The target is a DUF5666 domain-containing protein from a Deltaproteobacteria bacterium, possibly a single domain of it, and the binder is an antibody Fv. All structures and binding outcomes here are computed rather than measured.

Target: MNLKRTIGTALLALTLVPAYVAAAEDMELKATVVSKGEKEIKVKTKDDEKTILVGSKTKGLENAKEGSKVTIKYTEKEGQLRATEINPR

Starting design: VH: EVQLQQSGPELVKPGASVKMSCKASGYDFTDSVMHWVKQKPGQGLEWIGYIIPSIDYTKYNEKFKGKATLTSDKSSSTAYMELSSLTSEDSAVYYCARLGDDFYWGQGTLVTVSA VL: DIVMTQSPATLSVTPGDRVSLSCRASQSVYSDLHWYRQKSHESPRLLIKYASTLESGIPSRFSGSGSGSDFTLSINSVEPEDVGVYYCQNVQTFPYTFGSGTKLEIK

A model of the two together, with the target as the first chain:
């Protein structure tokens, strides 16, 4: 194993797993909107209730109406969920 | 045109129960919320709770837990409220209301609890 | 529960007057507040949603302002048909409490 191949081959194999977790992933959920406020919505999923932050950068925020069925794309930071996109379903 | 047609007035005795109805038309009952509101004679408005018919989800003002029970029948587009263990404090007009992007109130159901 | 305090309890005015009705929340509701008018023997009617958005079909003499805990409903030139009781409602968090009401009368 020479230094050029070892750096490219063995280190890539050993280092790729940990870096995978660092990216913030857009997640998706299906829910019914149970309340709509200026800065947050509360939703009922199949199993639980969630509070999801919303704002001017939330695509499709007009689709979040109390009682409506939606699919929500969101991110999580410091235990807070933030909607990136809200679509009718 | 949206309509919320409530059942007629009720005269009931203390300790009894009453179940009133609110029939909705002119919109998708299953993509909406039905609120219930109490108004005692000559007094203000009290929010009782609401129901989301599509998922049978209810939320109550804590003051009305054990007093009011909200149900719905999606096939008839009808929301129901049952009041139990009636006392004179329950004598009021009860409204069903759609309070979302569109706002509409039923005409009210008068409940009179008479000893 | 969020207490919604309305003042004055009764407001007697002359047609054409500019009036302001106050609603104060016991904690911040941001802009999650609605205003209704109830005429005698009628169901309530929405006037203003989310503190400042005028409901379709409501005359432009009505306006709403404020955020947080202090809100105002304004009528810039009162007309005789504006008599009734005005209610504010918290819609930020359960329970969705109403204010005690302001009765608007014509002198």
């Amino acid at each position: 194993m020479n230094l050029k191949r070892t750096i490219g081959t063995a280190l890539l194999a050993l280092t790729l797993v940990p870096a995978y977790v660092a990216a913030a992933e857009d997640m998706e959920l299906k829910a019914t909107v149970v309340s709509k406020g200026e800065k947050e919505i509360k939703v009922k999923t199949k199993d639980d209730e969630k509070t999801i932050l919303v704002g001017s950068k939330t695509k499709g925020l007009e689709n979040a109406k109390e009682g409506s069925k939606v699919t929500i794309k969101y991110t999580e930071k410091e235990g807070q969920l933030r909607a990136t996109e809200i679509n009718p379903r | 045109e949206v309509q919320l047609q409530q059942s007629g007035p009720e005269l009931v005795k203390p300790g009894a129960s009453v179940k009133m109805s609110c029939k909705a038309s002119g919109y998708d009952f299953t993509d909406s919320v039905m609120h219930w509101v109490k108004q005692k004679p000559g007094q203000g408005l009290e929010w009782i709770g609401y129901i989301i018919p599509s998922i049978d989800y209810t939320k109550y003002n804590e003051k009305f837990k054990g007093k009011a029970t909200l149900t719905s029948d999606k096939s008839s587009s009808t929301a129901y409220m049952e009041l139990s263990s009636l006392t004179s404090e329950d004598s009021a007009v009860y409204y069903c209301a759609r309070l979302g992007d569109d706002f509409y109130w039923g005409q009210g159901t008068l409940v009179t609890v008479s000893a | 529960d969020i207490v919604m305090t309305q003042s004055p309890a009764t407001l007697s005015v002359t047609p054409g007057d500019r009036v302001s009705l106050s609603c104060r929340a016991s904690q911040s509701v941001y802009s999650d507040l609605h205003w209704y008018r109830q005429k005698s023997h009628e169901s309530p009617r929405l006037l203003i949603k989310y503190a400042s958005t005028l409901e379709s079909g409501i005359p432009s003499r009505f306006s709403g302002s404020g955020s947080g805990s202090d809100f105002t409903l304004s009528i810039n030139s009162v007309e005789p048909e504006d008599v009734g009781v005005y209610y504010c409602q918290n819609v930020q968090t359960f329970p969705y409490t109403f204010g005690s009401g302001t009765k608007l009368e014509i002198k």

Numbering runs sequentially along each chain. H: and L: mark the binder's heavy and light chains, and residues without a prefix belong to the target.

In the starting model, CDR-H2 lies across the target's strands. H:I52 and H:I55 rest against T32, with H:I52 also reaching V34 and H:I55 reaching K44. H:Y50 hydrogen-bonds to the V34 backbone, while H:Y57 contacts V34 and hydrogen-bonds to E49. Along one target loop, H:D101 forms a salt bridge with K65, and H:V33 and L:Y96 meet E66. On another, L:S31 and L:D32 hydrogen-bond to E38. Each step is compared with the parent, the best design up to that point.

## Step 1: L:D32→E

L:D32→E does essentially nothing to predicted binding. In CDR-L1, the aspartate lies against G37 and E38 and hydrogen-bonds to the E38 backbone. Glutamate keeps the G37 contact but loses that bond and places its negative charge near E38. L:S31 also loses a bond to E38, while a new one from L:Q92 to the E38 backbone may compensate. The parent stays.

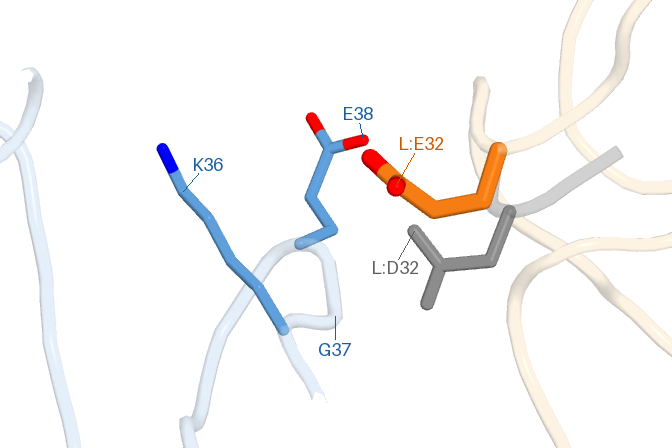
L:D32→E beside K36, G37 and E38, with the old side chain gray, the new one orange and target residues blue. Dashes in these pictures mark polar contacts in a single prediction; the text goes by what most predictions agree on, which may be fewer bonds.

## Step 2: L:F94→I

According to the model, L:F94→I likely has no effect on binding. The CDR-L3 phenylalanine only grazes V34 and S35, and isoleucine makes no lasting contact. H:Y50 and H:Y57 lose their contacts with V34 and L:Y96 its bond to E66, but L:Q92 gains bonds to E40 and K42. The ring appears dispensable in this parent, which is retained.

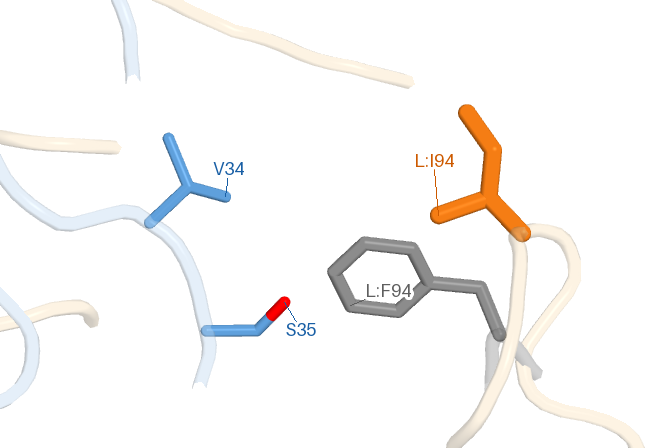
L:F94→I with target residues V34 and S35.

## Step 3: H:I52→V and L:D32→Q

With H:I52→V and L:D32→Q, binding would probably be unchanged. Valine, one carbon shorter, only brushes T32 and V34, and glutamine keeps G37 but loses E38. The neighboring tyrosines again release V34. The pair is tolerated despite the thinner interface, but is not carried forward.

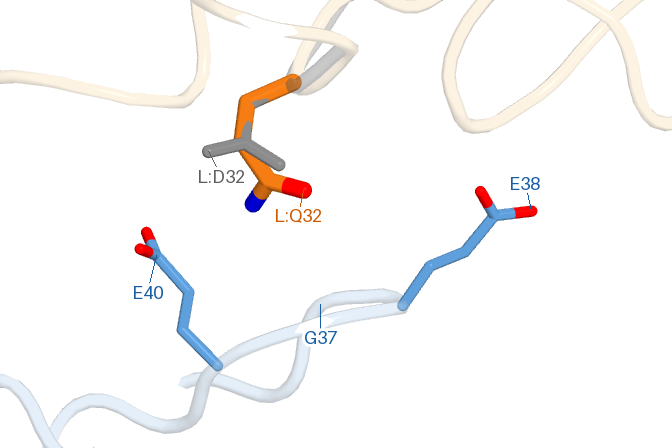
L:D32→Q near G37, E38 and E40, with the old binder laid onto the new pose.

## Step 4: H:V33→D

The H:V33→D variant, modelled with the target, seems a far weaker binder. The CDR-H1 valine sits against E66, and with aspartate the complex cannot be placed reliably. Repulsion between neighboring carboxylates is a plausible cause, as is the loss of a nonpolar surface. Valine stays.

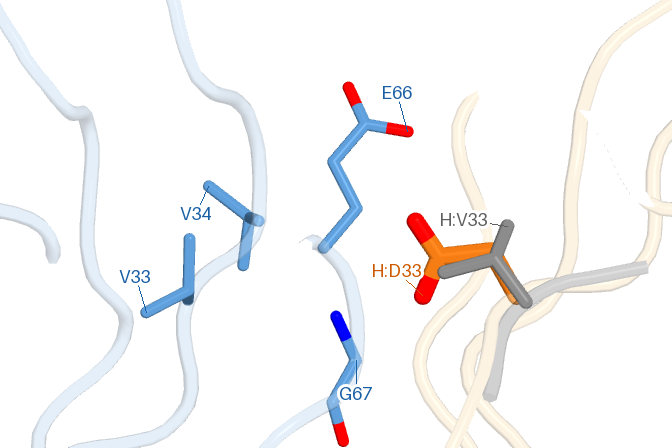
H:V33→D laid onto the parent's pose, with target residues V33, V34, E66 and G67.

## Step 5: H:I52→L and L:Q92→F

Combining H:I52→L with L:Q92→F gives a binder predicted to be about as tight as the parent. Leucine touches T32, V33 and V34 more lightly than isoleucine held T32 and V34. In CDR-L3, phenylalanine settles against E40, which glutamine only grazed, and its backbone bonds to K42. The pose shifts, and H:Y50 trades its bond to V34 for one to E49. Gains and losses seem to balance, and neither substitution is kept.

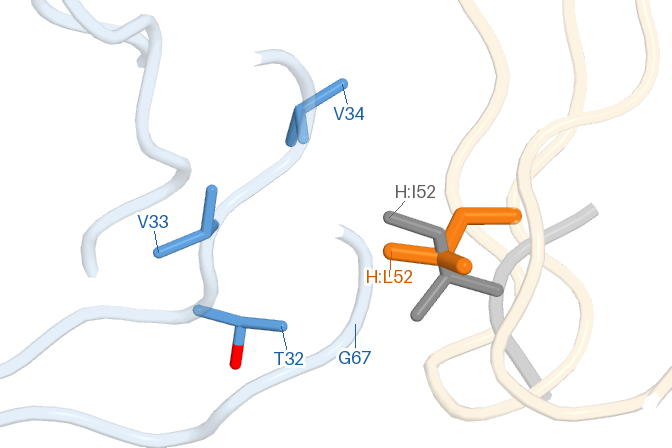
H:I52→L with target residues T32, V33, V34 and G67.

## Step 6: H:D31→N and L:D32→L

Together, H:D31→N and L:D32→L reduce predicted binding. In the parent, H:D31 contacts S68 and L:D32 bonds to the E38 backbone, whereas the variant has no dependable placement. Leucine cannot make that bond, but steps 1 and 3 lose it without penalty, so this alone is an insufficient explanation. The effects of the two substitutions cannot be separated, and both are dropped.

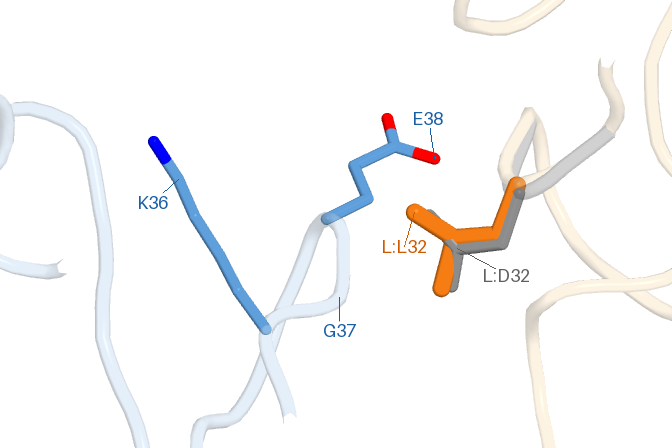
L:D32→L laid onto the parent's pose, near K36, G37 and E38.

## Step 7: H:S54→M

The model suggests that H:S54→M leaves binding much as it is. The CDR-H2 serine skims T32, G67 and K69, while the longer methionine lies against K69. H:K59 gains a salt bridge with E49, but contacts with V34 and K65 are lost, and H:D101 bonds to the E66 backbone with its charge close to that glutamate. The exchange brings no net benefit, so the parent stands.

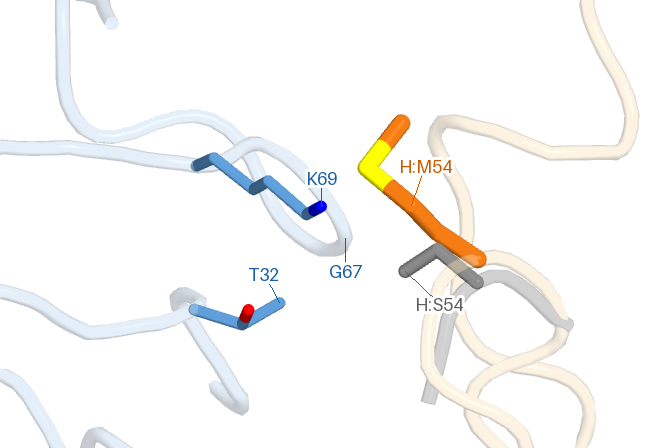
H:S54→M with T32, G67 and K69.

## Step 8: H:H35→Y

If H:H35→Y were made, binding would probably be unaffected. The CDR-H1 histidine scarcely reaches E66, whereas tyrosine hydrogen-bonds to it, and H:D31 loses S68. A hydroxyl suits a carboxylate, but the new bond may do little more than replace one to water. Histidine is retained.

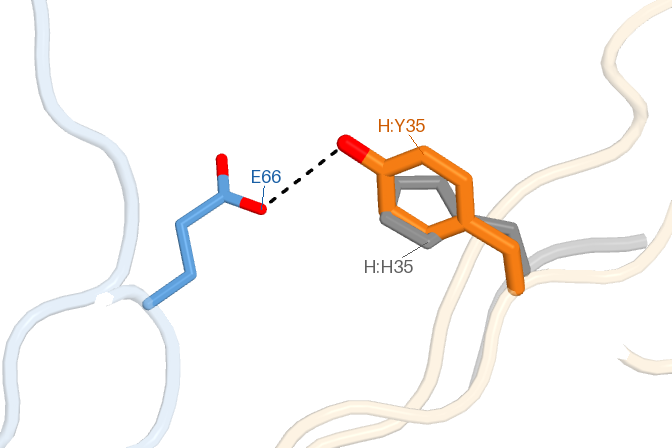
H:H35→Y with E66.

## Step 9: H:I52→W and L:D32→S

The variant carrying H:I52→W and L:D32→S appears far weaker in the model. No reliable complex emerges to replace the parent's contacts with T32, V34 and the G37–E38 loop. Tryptophan may be too bulky for the space against the strand, although serine could also contribute. Both are discarded.

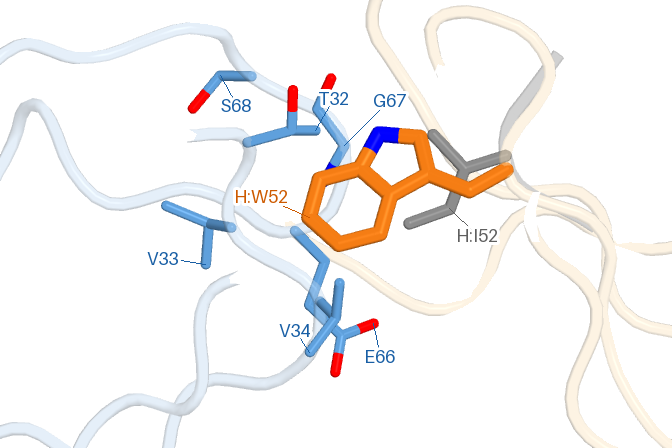
H:I52→W laid onto the parent's pose, with target residues T32, V33, V34, E66, G67 and S68.

## Step 10: H:I52→S

On its own, H:I52→S yields a binder predicted to be far looser than the parent, with no well-defined position on the target. Serine removes most of the nonpolar surface that covers T32 and V34. Since valine and leucine are tolerated in earlier pairs, the site seems to need a medium-sized aliphatic side chain. The parent is unchanged.

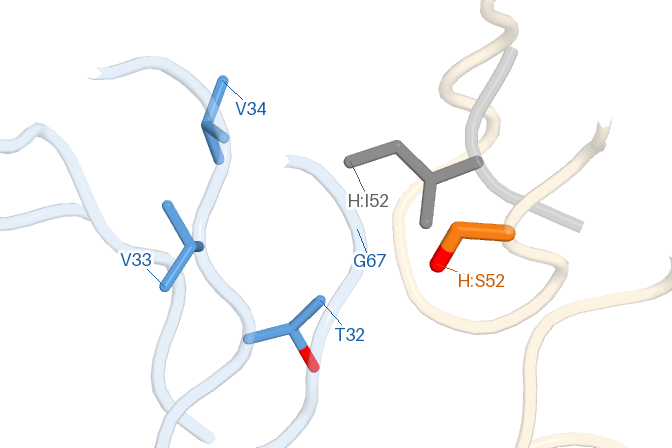
H:I52→S with target residues T32, V33, V34 and G67.

## Step 11: H:L99→I

H:L99→I makes essentially no difference to predicted binding. The CDR-H3 leucine has only a glancing contact with E66, and isoleucine has no steady one, so there is probably little to lose. The H:D31 contact with S68 also lapses. Leucine stays.

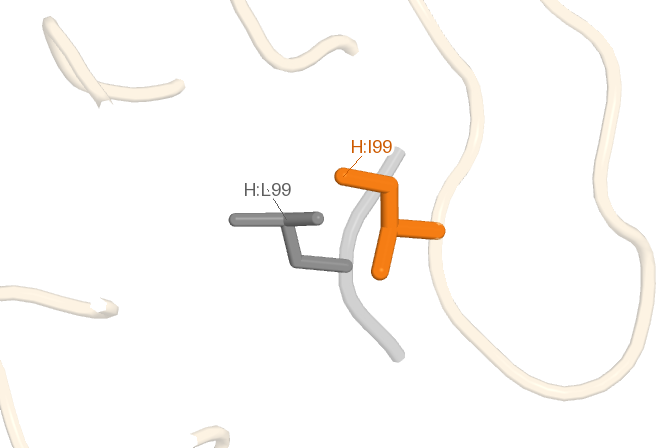
Close-up of H:L99→I, with no target residue near enough to be drawn.

## Step 12: H:I52→L and H:Y57→F

By the model's account, H:I52→L with H:Y57→F likely enhances binding. Leucine lightly touches T32, V33, V34 and G67. Phenylalanine gives up the tyrosine's hydrogen bond to E49 but lies against V34, K44 and E49, whose carbon atoms suit a nonpolar ring. H:K59 forms a salt bridge with E49, H:D101 bonds to the E66 backbone and L:Q92 bonds to E40, while H:Y50 loses its bond to V34.

Removing the hydroxyl may free E49 for the lysine, though that bridge also appears in step 7 with tyrosine present. Neither substitution is tested alone, so the credit belongs to the pair. This variant becomes the parent.

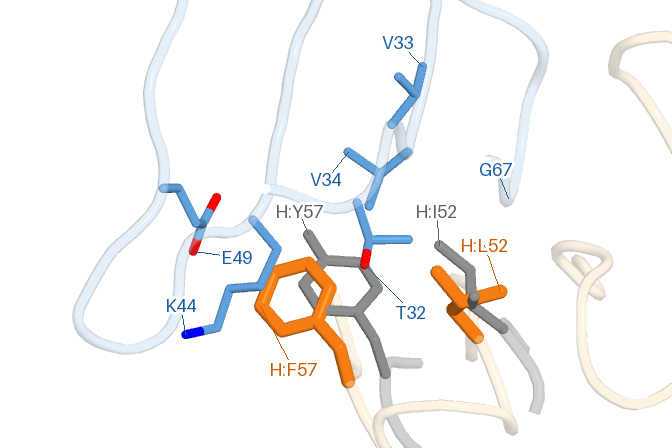
H:Y57→F and H:I52→L with target residues T32, V33, V34, K44, E49 and G67.

## Step 13: H:S32→K

Adding H:S32→K would probably improve binding over the new parent. The CDR-H1 serine hardly meets E66, while lysine hydrogen-bonds to its backbone. H:R98 gains a salt bridge with E66, and H:D101 loses one with K36. Added positive charge plausibly suits a region where the acidic E66 and H:D101 lie close together. The substitution is carried forward.

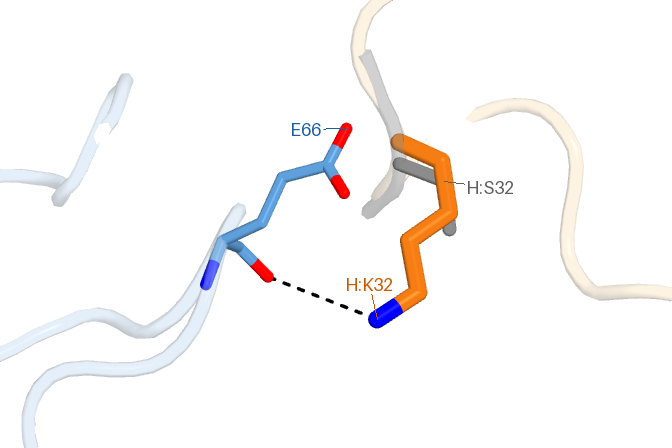
H:S32→K with E66.

## Step 14: H:K32→N

Modelled in complex, the H:K32→N variant seems weaker than the parent. Asparagine makes no persistent target contact, so the lysine's bond to E66 disappears. So do the H:V33 backbone bond and H:R98 salt bridge to E66, and the H:Y50 contact with V34. Serine and asparagine are both short and neutral, suggesting that length, charge or both matter here. Lysine stays.

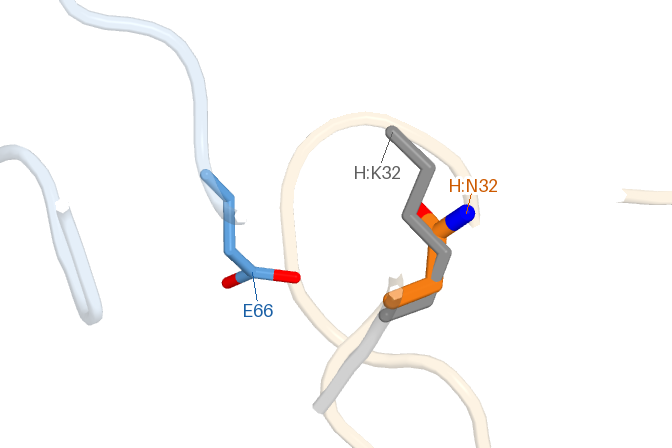
H:K32→N with E66.

## Step 15: L:Y50→E

L:Y50→E produces a binder expected to be looser than the parent. The CDR-L2 tyrosine hydrogen-bonds to the K36 backbone, whereas glutamate finds no stable contact, even with that lysine. The H:R98 salt bridge with E66 is also lost. Glutamate probably lacks the reach and hydrogen-bond donor that this position uses, and tyrosine is retained.

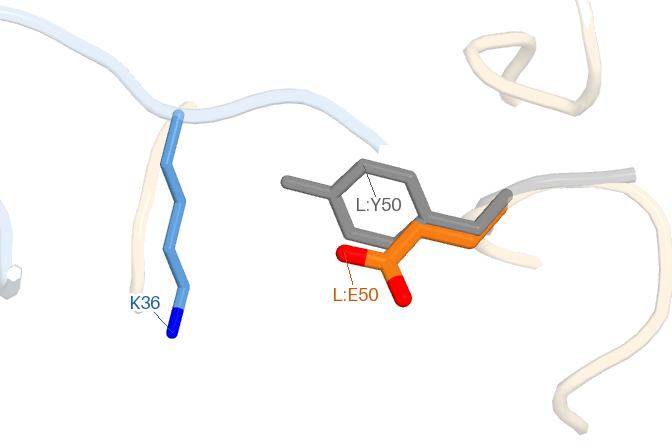
L:Y50→E with K36.

## The final design

The best design is that of step 13, carrying H:S32→K, H:I52→L and H:Y57→F. It is predicted to bind far better than the starting design, with moderate confidence in the modelled interface.

Final design: VH: EVQLQQSGPELVKPGASVKMSCKASGYDFTDKVMHWVKQKPGQGLEWIGYILPSIDFTKYNEKFKGKATLTSDKSSSTAYMELSSLTSEDSAVYYCARLGDDFYWGQGTLVTVSA VL: DIVMTQSPATLSVTPGDRVSLSCRASQSVYSDLHWYRQKSHESPRLLIKYASTLESGIPSRFSGSGSGSDFTLSINSVEPEDVGVYYCQNVQTFPYTFGSGTKLEIK

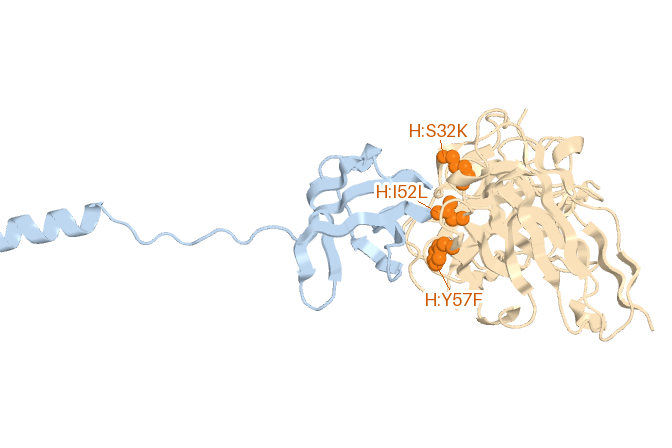
The final complex, with the target pale blue, the binder pale orange and side chains that differ from the start as orange spheres.

## What the target wants

Over the strand surface of T32, V34, K44 and E49, the predictions favor nonpolar coverage: a medium-sized aliphatic residue at H:52, here leucine paired with H:F57, alongside H:Y50 and H:I55. H:K59 supplies a positive partner for E49. Around E66, they favor the long, basic H:K32 and H:R98, with nonpolar H:V33 against the glutamate.

The light chain holds the stretch from S35 to K42 largely through hydrogen bonds. L:Y96 bonds to S35, L:Y50 to the K36 backbone, L:S31 and L:D32 to E38, and L:Q92 to E40 and K42.

The predictions disfavor acidic side chains at H:33 and L:50, short neutral ones at H:32, and serine at H:52. Tryptophan at H:52 and leucine or serine at L:32 are also suspect, though each is seen only in a pair. An added contact at H:35 or H:54 brings no predicted gain by itself.